# Designing a minibinder against SlyA

A protein surface that mixes charged and greasy side chains poses a double problem. A binder must cover the nonpolar atoms while leaving each charge either a partner or access to water. The helical site considered here, on the transcriptional regulator SlyA from the PVC group of bacteria, is such a surface: lysine, arginine and glutamate lie among isoleucine, proline and leucine.

Target sequence: MLKFDPTESTGFLVGRVSHALKLRVQEFLDAAEIPLSAEEISILTVLAHLKEPEQMKPLAEKLGRDATTVSRQIAGLEQAGLVQRSPCADDGRSTVVAVTKAGSKLVERTIPLTLALRKQAMQGISQADAKTLVNALALMLKNLKDEA

Starting binder, 77 residues: MLSPEEKYERLKREAVRIFLEMDENDEREGGESYEAVKKLVKKYGFSEDFEDEIIDLYLEVMDEVIKKLKERKRRRR

Structure prediction before any mutation:
Amino acid sequence: MLKFDPTESTGFLVGRVSHALKLRVQEFLDAAEIPLSAEEISILTVLAHLKEPEQMKPLAEKLGRDATTVSRQIAGLEQAGLVQRSPCADDGRSTVVAVTKAGSKLVERTIPLTLALRKQAMQGISQADAKTLVNALALMLKNLKDEA
Amino acid sequence: MLSPEEKYERLKREAVRIFLEMDENDEREGGESYEAVKKLVKKYGFSEDFEDEIIDLYLEVMDEVIKKLKERKRRRR
Repeated sequence: MLKFDPTESTGFLVGRVSHALKLRVQEFLDAAEIPLSAEEISILTVLAHLKEPEQMKPLAEKLGRDATTVSRQIAGLEQAGLVQRSPCADDGRSTVVAVTKAGSKLVERTIPLTLALRKQAMQGISQADAKTLVNALALMLKNLKDEA
Repeated sequence: MLSPEEKYERLKREAVRIFLEMDENDEREGGESYEAVKKLVKKYGFSEDFEDEIIDLYLEVMDEVIKKLKERKRRRR
């Protein structure tokens, strides 16, 4: 028998927080009549932040998703006109993905919703604690990648 | 010499003006509006360390921008 409640473990709480955030983002997207999933919006947001086109493998790594899943999601977003694929400037045989103008404007529409959710989720957490949390999560990700 | 309240109100008006101009020129892209607010916070001498206050300012500015854009649509009709 476990000595600790597994539902209060770090790993379980991280998973629960991630899921709760995803559900709230989807609720906001539905209310704003944005016809995308929370996962699709996150792709657009990352691409808009990068300022330059990105290859699929680095993009999937940034998203923490497998390449097959990201490829399917990119295909759907491209069909919707929100991203586009183009030849890599350094290697004309490789392809990269970038957000389109329409995709960028859609991301801009979501920013007030995501900032409001972030403020709600972080209520009662000081800026110092928030910095500590981010650093701890980033280190956890690094440790899990290095062990692989 | 402007009081902190007068600087804050001037900052808000400037942010609203910039966002409306960005929208009119089709220049608003993902995250650019929020970064513009952060730059104005620094320009007016407010601390960048209070992220919650920057978020509140951005949301307030965006609410006013949306209202003004809706007013523009009604006047065109």

Nothing here is measured: the structures are computed, and the effect of each change is inferred from how the modelled interface is rated. Each variant is built on the baseline, the best design so far, and compared with it. Changes are always in the binder, and the residues they contact are always the target's.

## Helix 3 and its neighbours

The first variant combines Asp52→Asn and Tyr58→Gln, both in helix 3. Asp52 only grazes the target's Gln127, while Tyr58 lies against Ile111, Pro112 and Leu115. The variant is predicted to bind worse and is dropped. No reliable placement emerges, so its contacts are unknown, but glutamine is probably a poor substitute for a ring on this nonpolar patch.

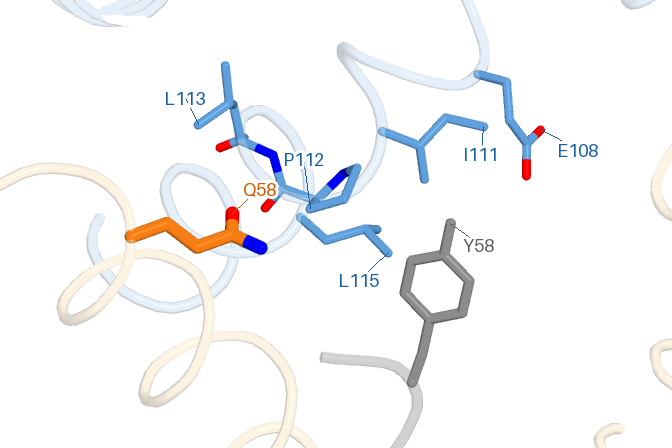
Tyr58→Gln overlaid on the baseline pose near Ile111, Pro112 and Leu115, with the old side chain gray, the new one orange and the target's residues blue. Throughout, dashed lines are the polar contacts of just the one model drawn; the text counts only contacts that most of the models share.

Next, Tyr58→Gln is paired with Tyr34→Ser in helix 2, where the tyrosine also rests on the target's Leu115. Computed binding goes down, and the starting design stays. The pose is again uncertain. Removing both rings plausibly leaves Leu115 poorly covered, though neither change is tested alone.

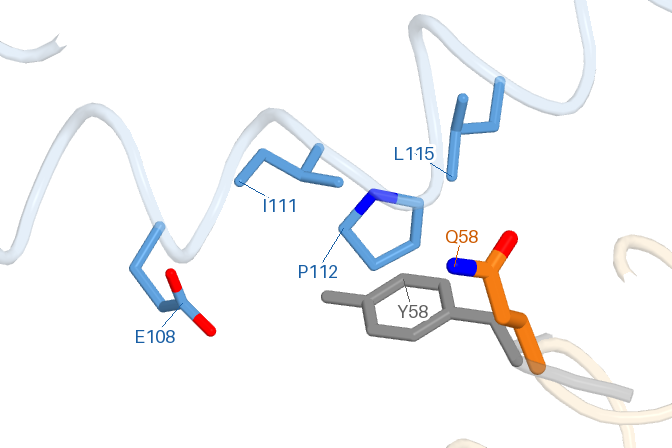
Tyr58→Gln overlaid on the baseline pose beside the target's Ile111, Pro112 and Leu115.

Another variant makes Ser33→Gly, Phe50→Arg and Glu51→Asp. Ser33 hydrogen-bonds to the target's Glu108, Phe50 brushes Gln127, and Glu51 forms a salt bridge with Arg118. It is predicted to bind worse and is set aside, with no dependable pose. Glycine has no hydroxyl to offer, and the shorter aspartate may struggle to reach the arginine.

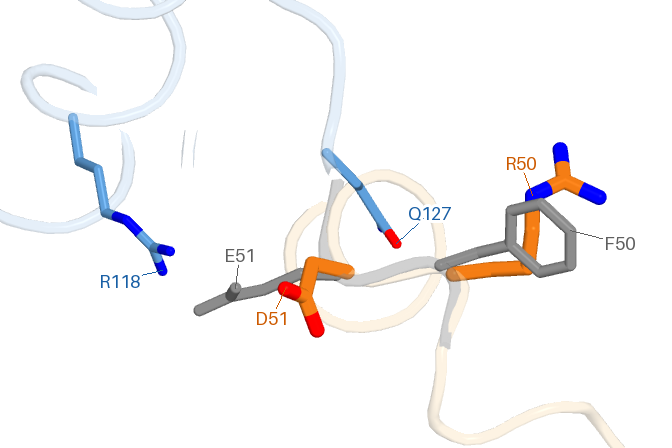
Glu51→Asp and Phe50→Arg overlaid on the baseline pose near the target's Arg118 and Gln127.

## The loop before helix 2, and the start of helix 3

Glu29→Val comes together with Asp52→Asn. Glu29 pairs with the target's Lys101 and leans on Ser104, while Asp52 just reaches Gln127. Computed binding goes up, and this becomes the baseline. Val29 sits against Ser104 and Lys105, and both Asn52 and the binder's Ile55 now meet Lys119. Close packing may be worth more than an exposed salt bridge, but the two changes share the credit.

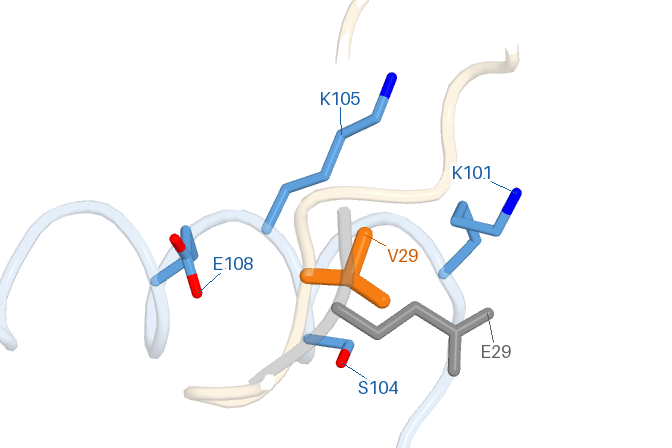
Glu29→Val among the target's Lys101, Ser104, Lys105 and Glu108.

Now come Gly31→Met, Ser33→Glu and Asp49→Thr. The Gly31 backbone and Ser33 both hydrogen-bond to the target's Glu108; Asp49 bonds to Gln127 through its backbone and pairs with Lys131. The variant is predicted to bind far worse and is discarded. Its placement is unresolved, but a new carboxylate beside Glu108 could repel it, and methionine may crowd the loop.

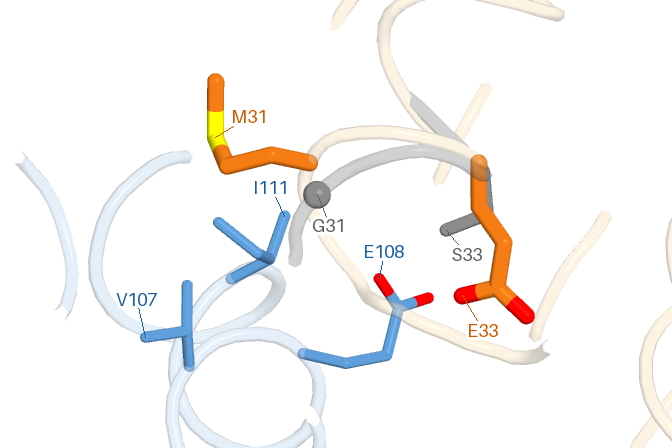
Gly31→Met and Ser33→Glu overlaid on the baseline pose near the target's Val107, Glu108 and Ile111.

Gly30→Glu and Phe50→Asp add two acids. The Gly30 backbone hydrogen-bonds to the target's Ser104, and Phe50 has only a glancing contact with Gln127. Computed binding falls steeply, so neither is kept. The model finds no convincing arrangement. A backbone held this close to the target may leave little room for a long, charged side chain.

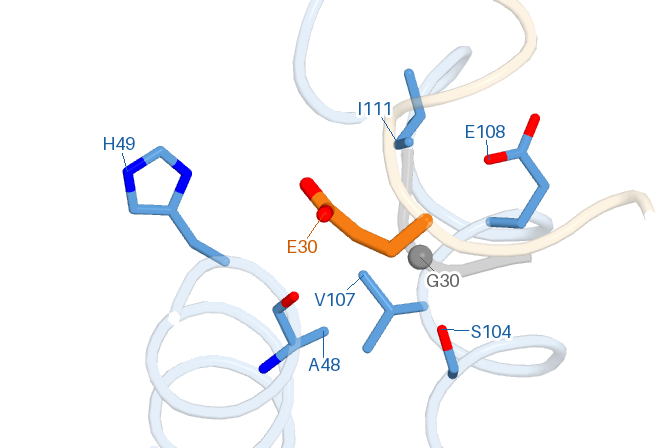
Gly30→Glu near the target's Ala48, Ser104, Val107 and Glu108.

Gly30→His is tried with Asp49→Gln and Asp56→Tyr. The old residues supply backbone bonds to the target's Ser104 and Gln127, and salt bridges from Asp49 to Lys131 and Asp56 to Lys119. This variant is predicted to bind much worse, and the baseline holds. With no trustworthy pose, bulk at position 30 and the loss of two acids are both suspects.

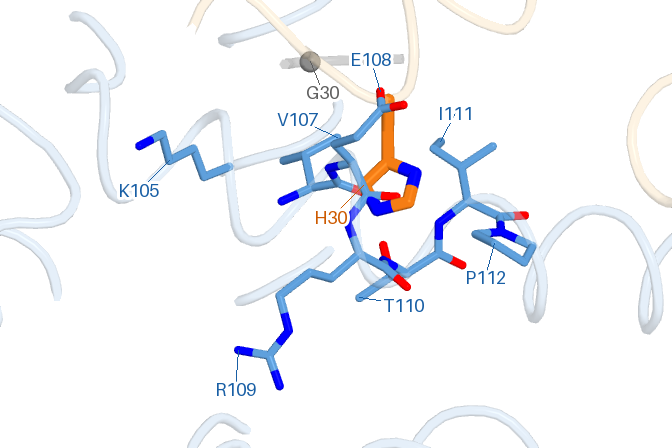
Gly30→His overlaid on the baseline pose near the target's Val107, Glu108 and Ile111.

The next changes are Arg28→Leu, Val29→Thr and Asp56→Ser. Arg28 pairs with the target's Glu108, Val29 contacts Ser104 and Lys105, and Asp56 pairs with Lys119. Computed binding drops sharply, and the variant is left behind. It cannot be placed with confidence. Giving up two salt bridges while making position 29 more polar may weaken both ends of the interface.

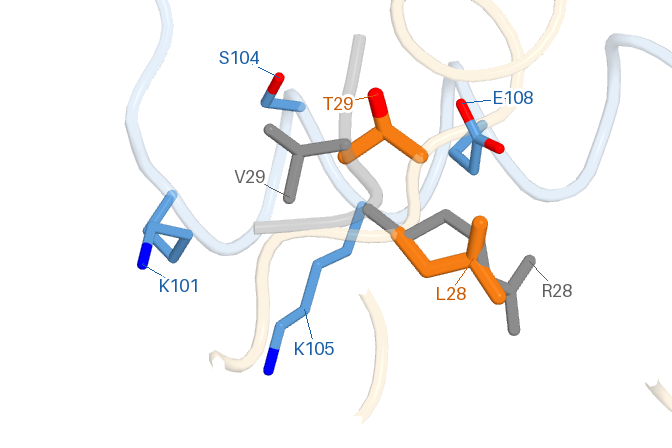
Val29→Thr and Arg28→Leu overlaid on the baseline pose near the target's Lys101, Ser104, Lys105 and Glu108.

## The edges of the interface

Arg28→Met, Phe50→Asn and Met62→Tyr are made together. Arg28 has its salt bridge to the target's Glu108, Phe50 skims Gln127, and Met62 has no stable contact in this baseline. The variant is predicted to bind better, and all three changes carry forward. Met28 still lies against Glu108, Asn50 hydrogen-bonds to Gln127, and Tyr62 covers Pro112. Amides pair well with each other and aromatic rings suit proline, so either new contact could contribute. The Arg28 salt bridge appears dispensable.

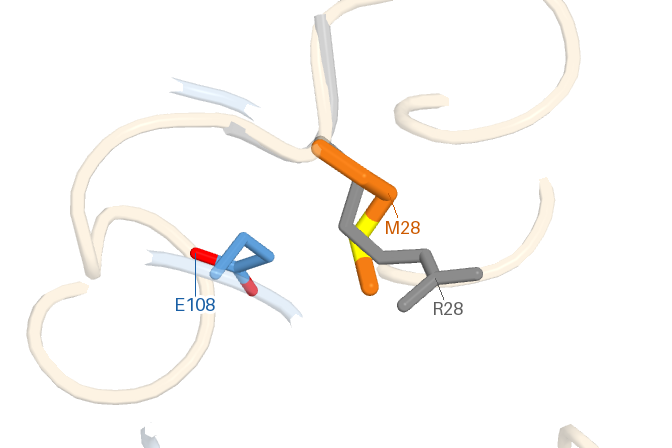
Arg28→Met beside the target's Glu108.

Consider Val29→Ser, Asp49→Glu and Asn52→Asp. Val29 now touches the target's Lys101, Ser104 and Lys105, the Asp49 backbone bonds to Gln127, and Asn52 grazes Lys119. Computed binding goes down, leaving the baseline in place. Ser29 keeps Ser104 and Lys105 but loses Lys101, and Glu49 hardly reaches Gln127. Those losses may outweigh the closer contact of Asp52 with Lys119.

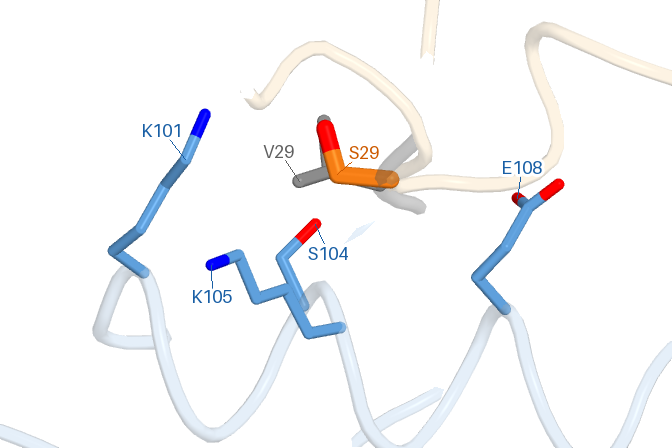
Val29→Ser among the target's Lys101, Ser104, Lys105 and Glu108.

Met28→Arg, a reversion, is combined with Gly30→Ala and Ile66→Glu. Met28 lies on the target's Glu108, Gly30 makes backbone bonds to Ser104, and Ile66 has no lasting contact. Predicted to bind better, this variant becomes the baseline. Ala30 keeps those bonds and adds contact with Ser104 and Val107. Arg28 touches Glu108 without a salt bridge, Glu66 stays clear of the target, and the binder's Glu32 loses a backbone bond to Glu108. A methyl group filling a small gap is the likeliest explanation, though it is not isolated.

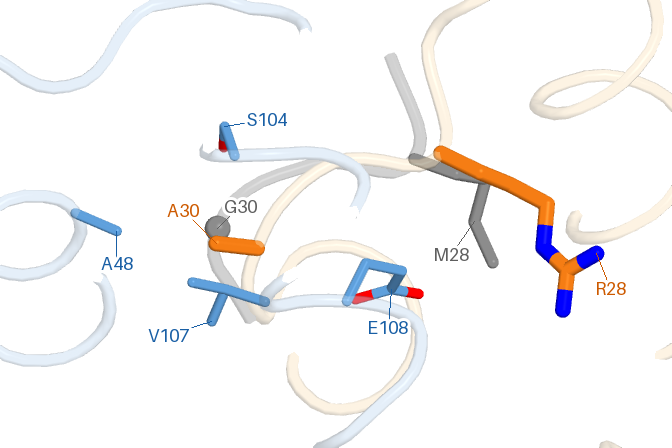
Gly30→Ala and Met28→Arg near the target's Ala48, Ser104, Val107 and Glu108.

## Around the target's Glu108 and Arg118

Gly31→Ala, Glu51→Leu and Tyr58→Thr touch three regions. Gly31 bonds to the target's Glu108 through its backbone, Glu51 pairs with Arg118, and Tyr58 spans Ile111, Pro112 and Leu115. Computed binding goes down a long way, and none is retained. No clear pose results. Leucine cannot pair with arginine and threonine covers far less surface than tyrosine, so the loss need not come from alanine.

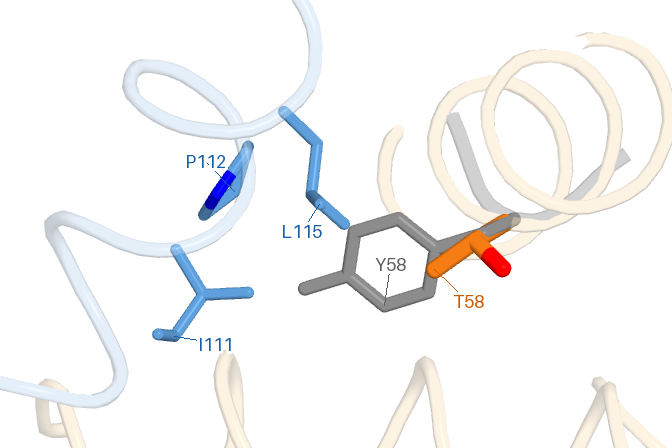
Tyr58→Thr overlaid on the baseline pose beside the target's Ile111, Pro112 and Leu115.

Glu32→Ser is paired with Arg77→Gln. Glu32 only brushes the target's Glu108, and Arg77, at the binder's C terminus, has no stable contact. The variant is predicted to bind better and takes over as baseline. The new residues engage the target no more than the old, but the binder's Ser33 gains a backbone bond to Glu108. Removing a nearby negative charge may let this segment settle against the glutamate.

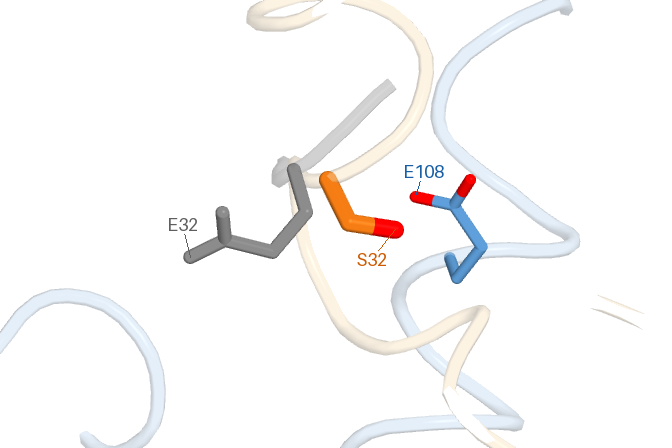
Glu32→Ser beside the target's Glu108.

Next are Arg28→His, Tyr34→Met and Asn52→Asp. Arg28 by now just skims the target's Lys105 and Glu108, Tyr34 rests on Leu115, and Asn52 on Lys119. Computed binding falls greatly, so the baseline stands. New contacts do form: His28 meets Glu108, Asp52 pairs with Arg118, and the binder's Ser32 and Asn50 bond to Glu108 and Gln127. However, Met34 scarcely reaches Leu115, and the binder's Asp26 loses its backbone bond and salt bridge to Lys101. The added polar contacts apparently cannot repay those losses.

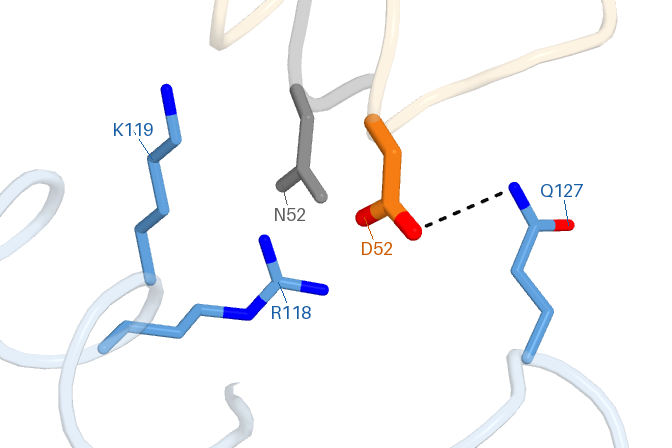
Asn52→Asp near the target's Arg118, Lys119 and Gln127.

Glu51→Tyr and Ile55→His both alter helix 3, where Glu51 pairs with the target's Arg118 and Ile55 lies against Leu115. The variant is predicted to bind far worse and is not adopted. Tyr51 merely grazes Gln127, His55 touches Leu115 and Arg118, and the binder's Asn52 loses Lys119. The missing salt bridge and a more polar neighbour for leucine are both plausible costs.

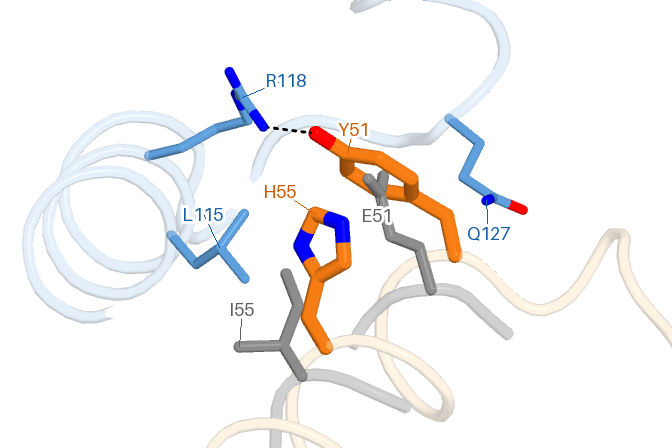
Ile55→His and Glu51→Tyr near the target's Leu115, Arg118 and Gln127.

## The loop against Ser104, with helix 3

Ala30→Asn joins Asn52→Ser and Asp56→Glu. Ala30 fits against the target's Ser104 and Val107, Asn52 touches Lys119, and Asp56 forms a salt bridge with that lysine. Computed binding goes down markedly, and the changes are dropped. The pose is undetermined. Asparagine may be too large for position 30, and the other changes could disturb the fit around Lys119 even though the charge is preserved.

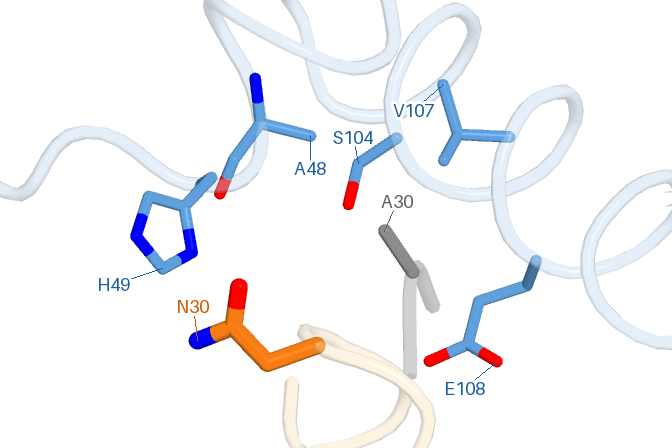
Ala30→Asn near the target's Ala48, Ser104, Val107 and Glu108.

Another combination is Arg28→Asn, Ala30→Leu and Ile55→Gln. Arg28 lightly touches the target's Lys105 and Glu108, Ala30 contacts Ser104 and Val107, and Ile55 covers Leu115. It is predicted to bind much worse and is discarded, without a credible placement. Every residue larger than alanine at position 30 has accompanied a large loss, which suggests a size limit, though the polar Gln55 could also be responsible here.

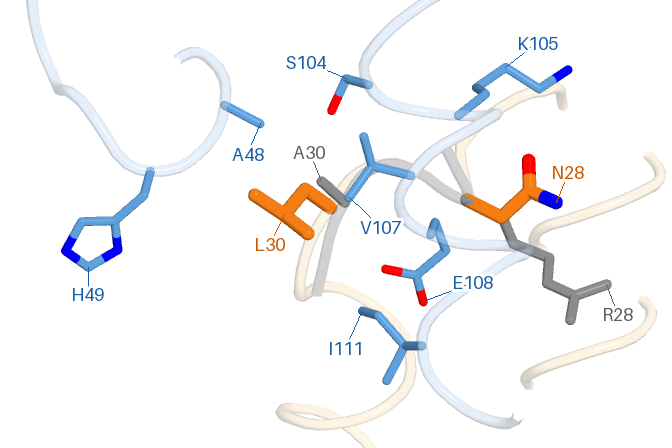
Ala30→Leu and Arg28→Asn near the target's Ser104, Lys105, Val107 and Glu108.

Arg28→Asn returns with Gly31→Tyr and Ser33→Arg. Arg28 is only loosely engaged, whereas Gly31 and Ser33 both hydrogen-bond to the target's Glu108. Computed binding drops heavily, and the baseline is unchanged. No firm pose is found. Arginine complements glutamate in charge, but bulky residues here may prevent the close approach that backbone bonds require.

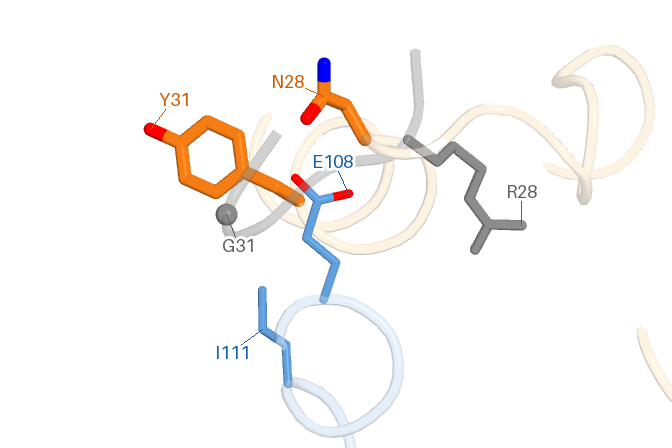
Gly31→Tyr and Arg28→Asn near the target's Glu108 and Ile111.

Val29→Ile is made with Leu59→Thr. Val29 contacts the target's Lys101 and Ser104, and Leu59 lies across Pro112 and Ala116. The variant is predicted to bind worse and is not kept. Ile29 retains valine's partners, while Thr59 has no stable contact, so the shorter, more polar residue at 59 is the likelier cause.

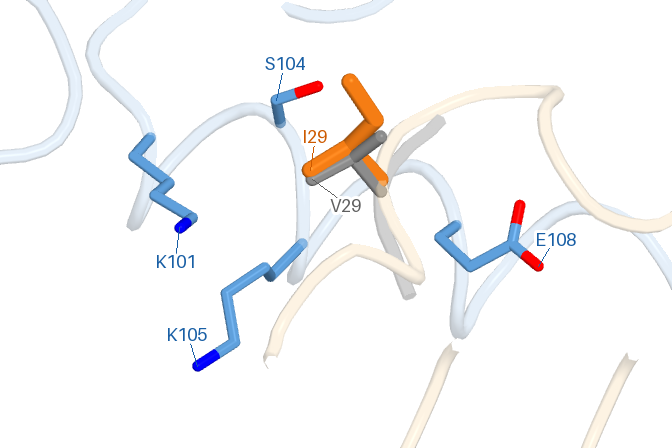
Val29→Ile among the target's Lys101, Ser104, Lys105 and Glu108.

## The whole interface

The best design overall is the baseline reached with Glu32→Ser and Arg77→Gln. It also carries Glu29→Val, Gly30→Ala, Phe50→Asn, Asp52→Asn, Met62→Tyr and Ile66→Glu. It is predicted to bind far better than the starting design, and its interface is modelled with confidence.

Final sequence: MLSPEEKYERLKREAVRIFLEMDENDERVAGSSYEAVKKLVKKYGFSEDNENEIIDLYLEVYDEVEKKLKERKRRRQ

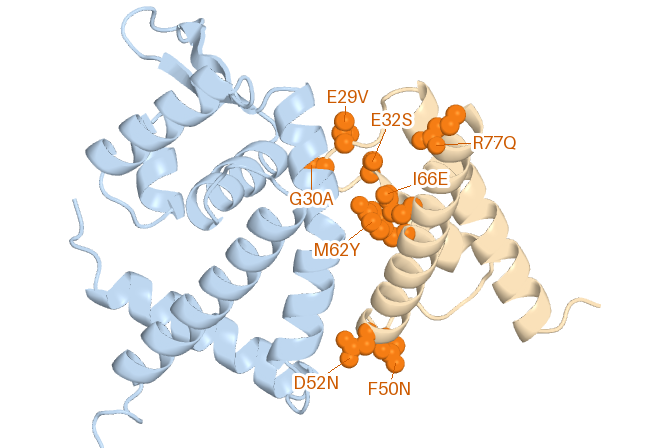
The final complex, with the target pale blue, the binder pale orange and the side chains that differ from the start shown as orange spheres.

Because every variant combines changes, advice on single positions is an inference. The predictions favor broad nonpolar cover for the target's Ile111, Pro112, Leu115 and Ala116: aromatic rings at binder positions 34, 58 and 62, and aliphatic side chains at 55 and 59. Around this patch they favor acids facing the target's bases, with Asp26 toward Lys101 and Lys105, Glu51 toward Arg118 and Asp56 toward Lys119, where a neutral Asn52 also rests.

Along the target's Ser104, Val107 and Glu108, they favor a compact segment that bonds largely through its backbone: valine at 29, alanine at 30, glycine at 31 and serines at 32 and 33. They disfavor anything larger than alanine at 30, bulk at 31 or 33, acids close to Glu108, loss of the acids at 51 and 56, and small or polar replacements over the nonpolar patch.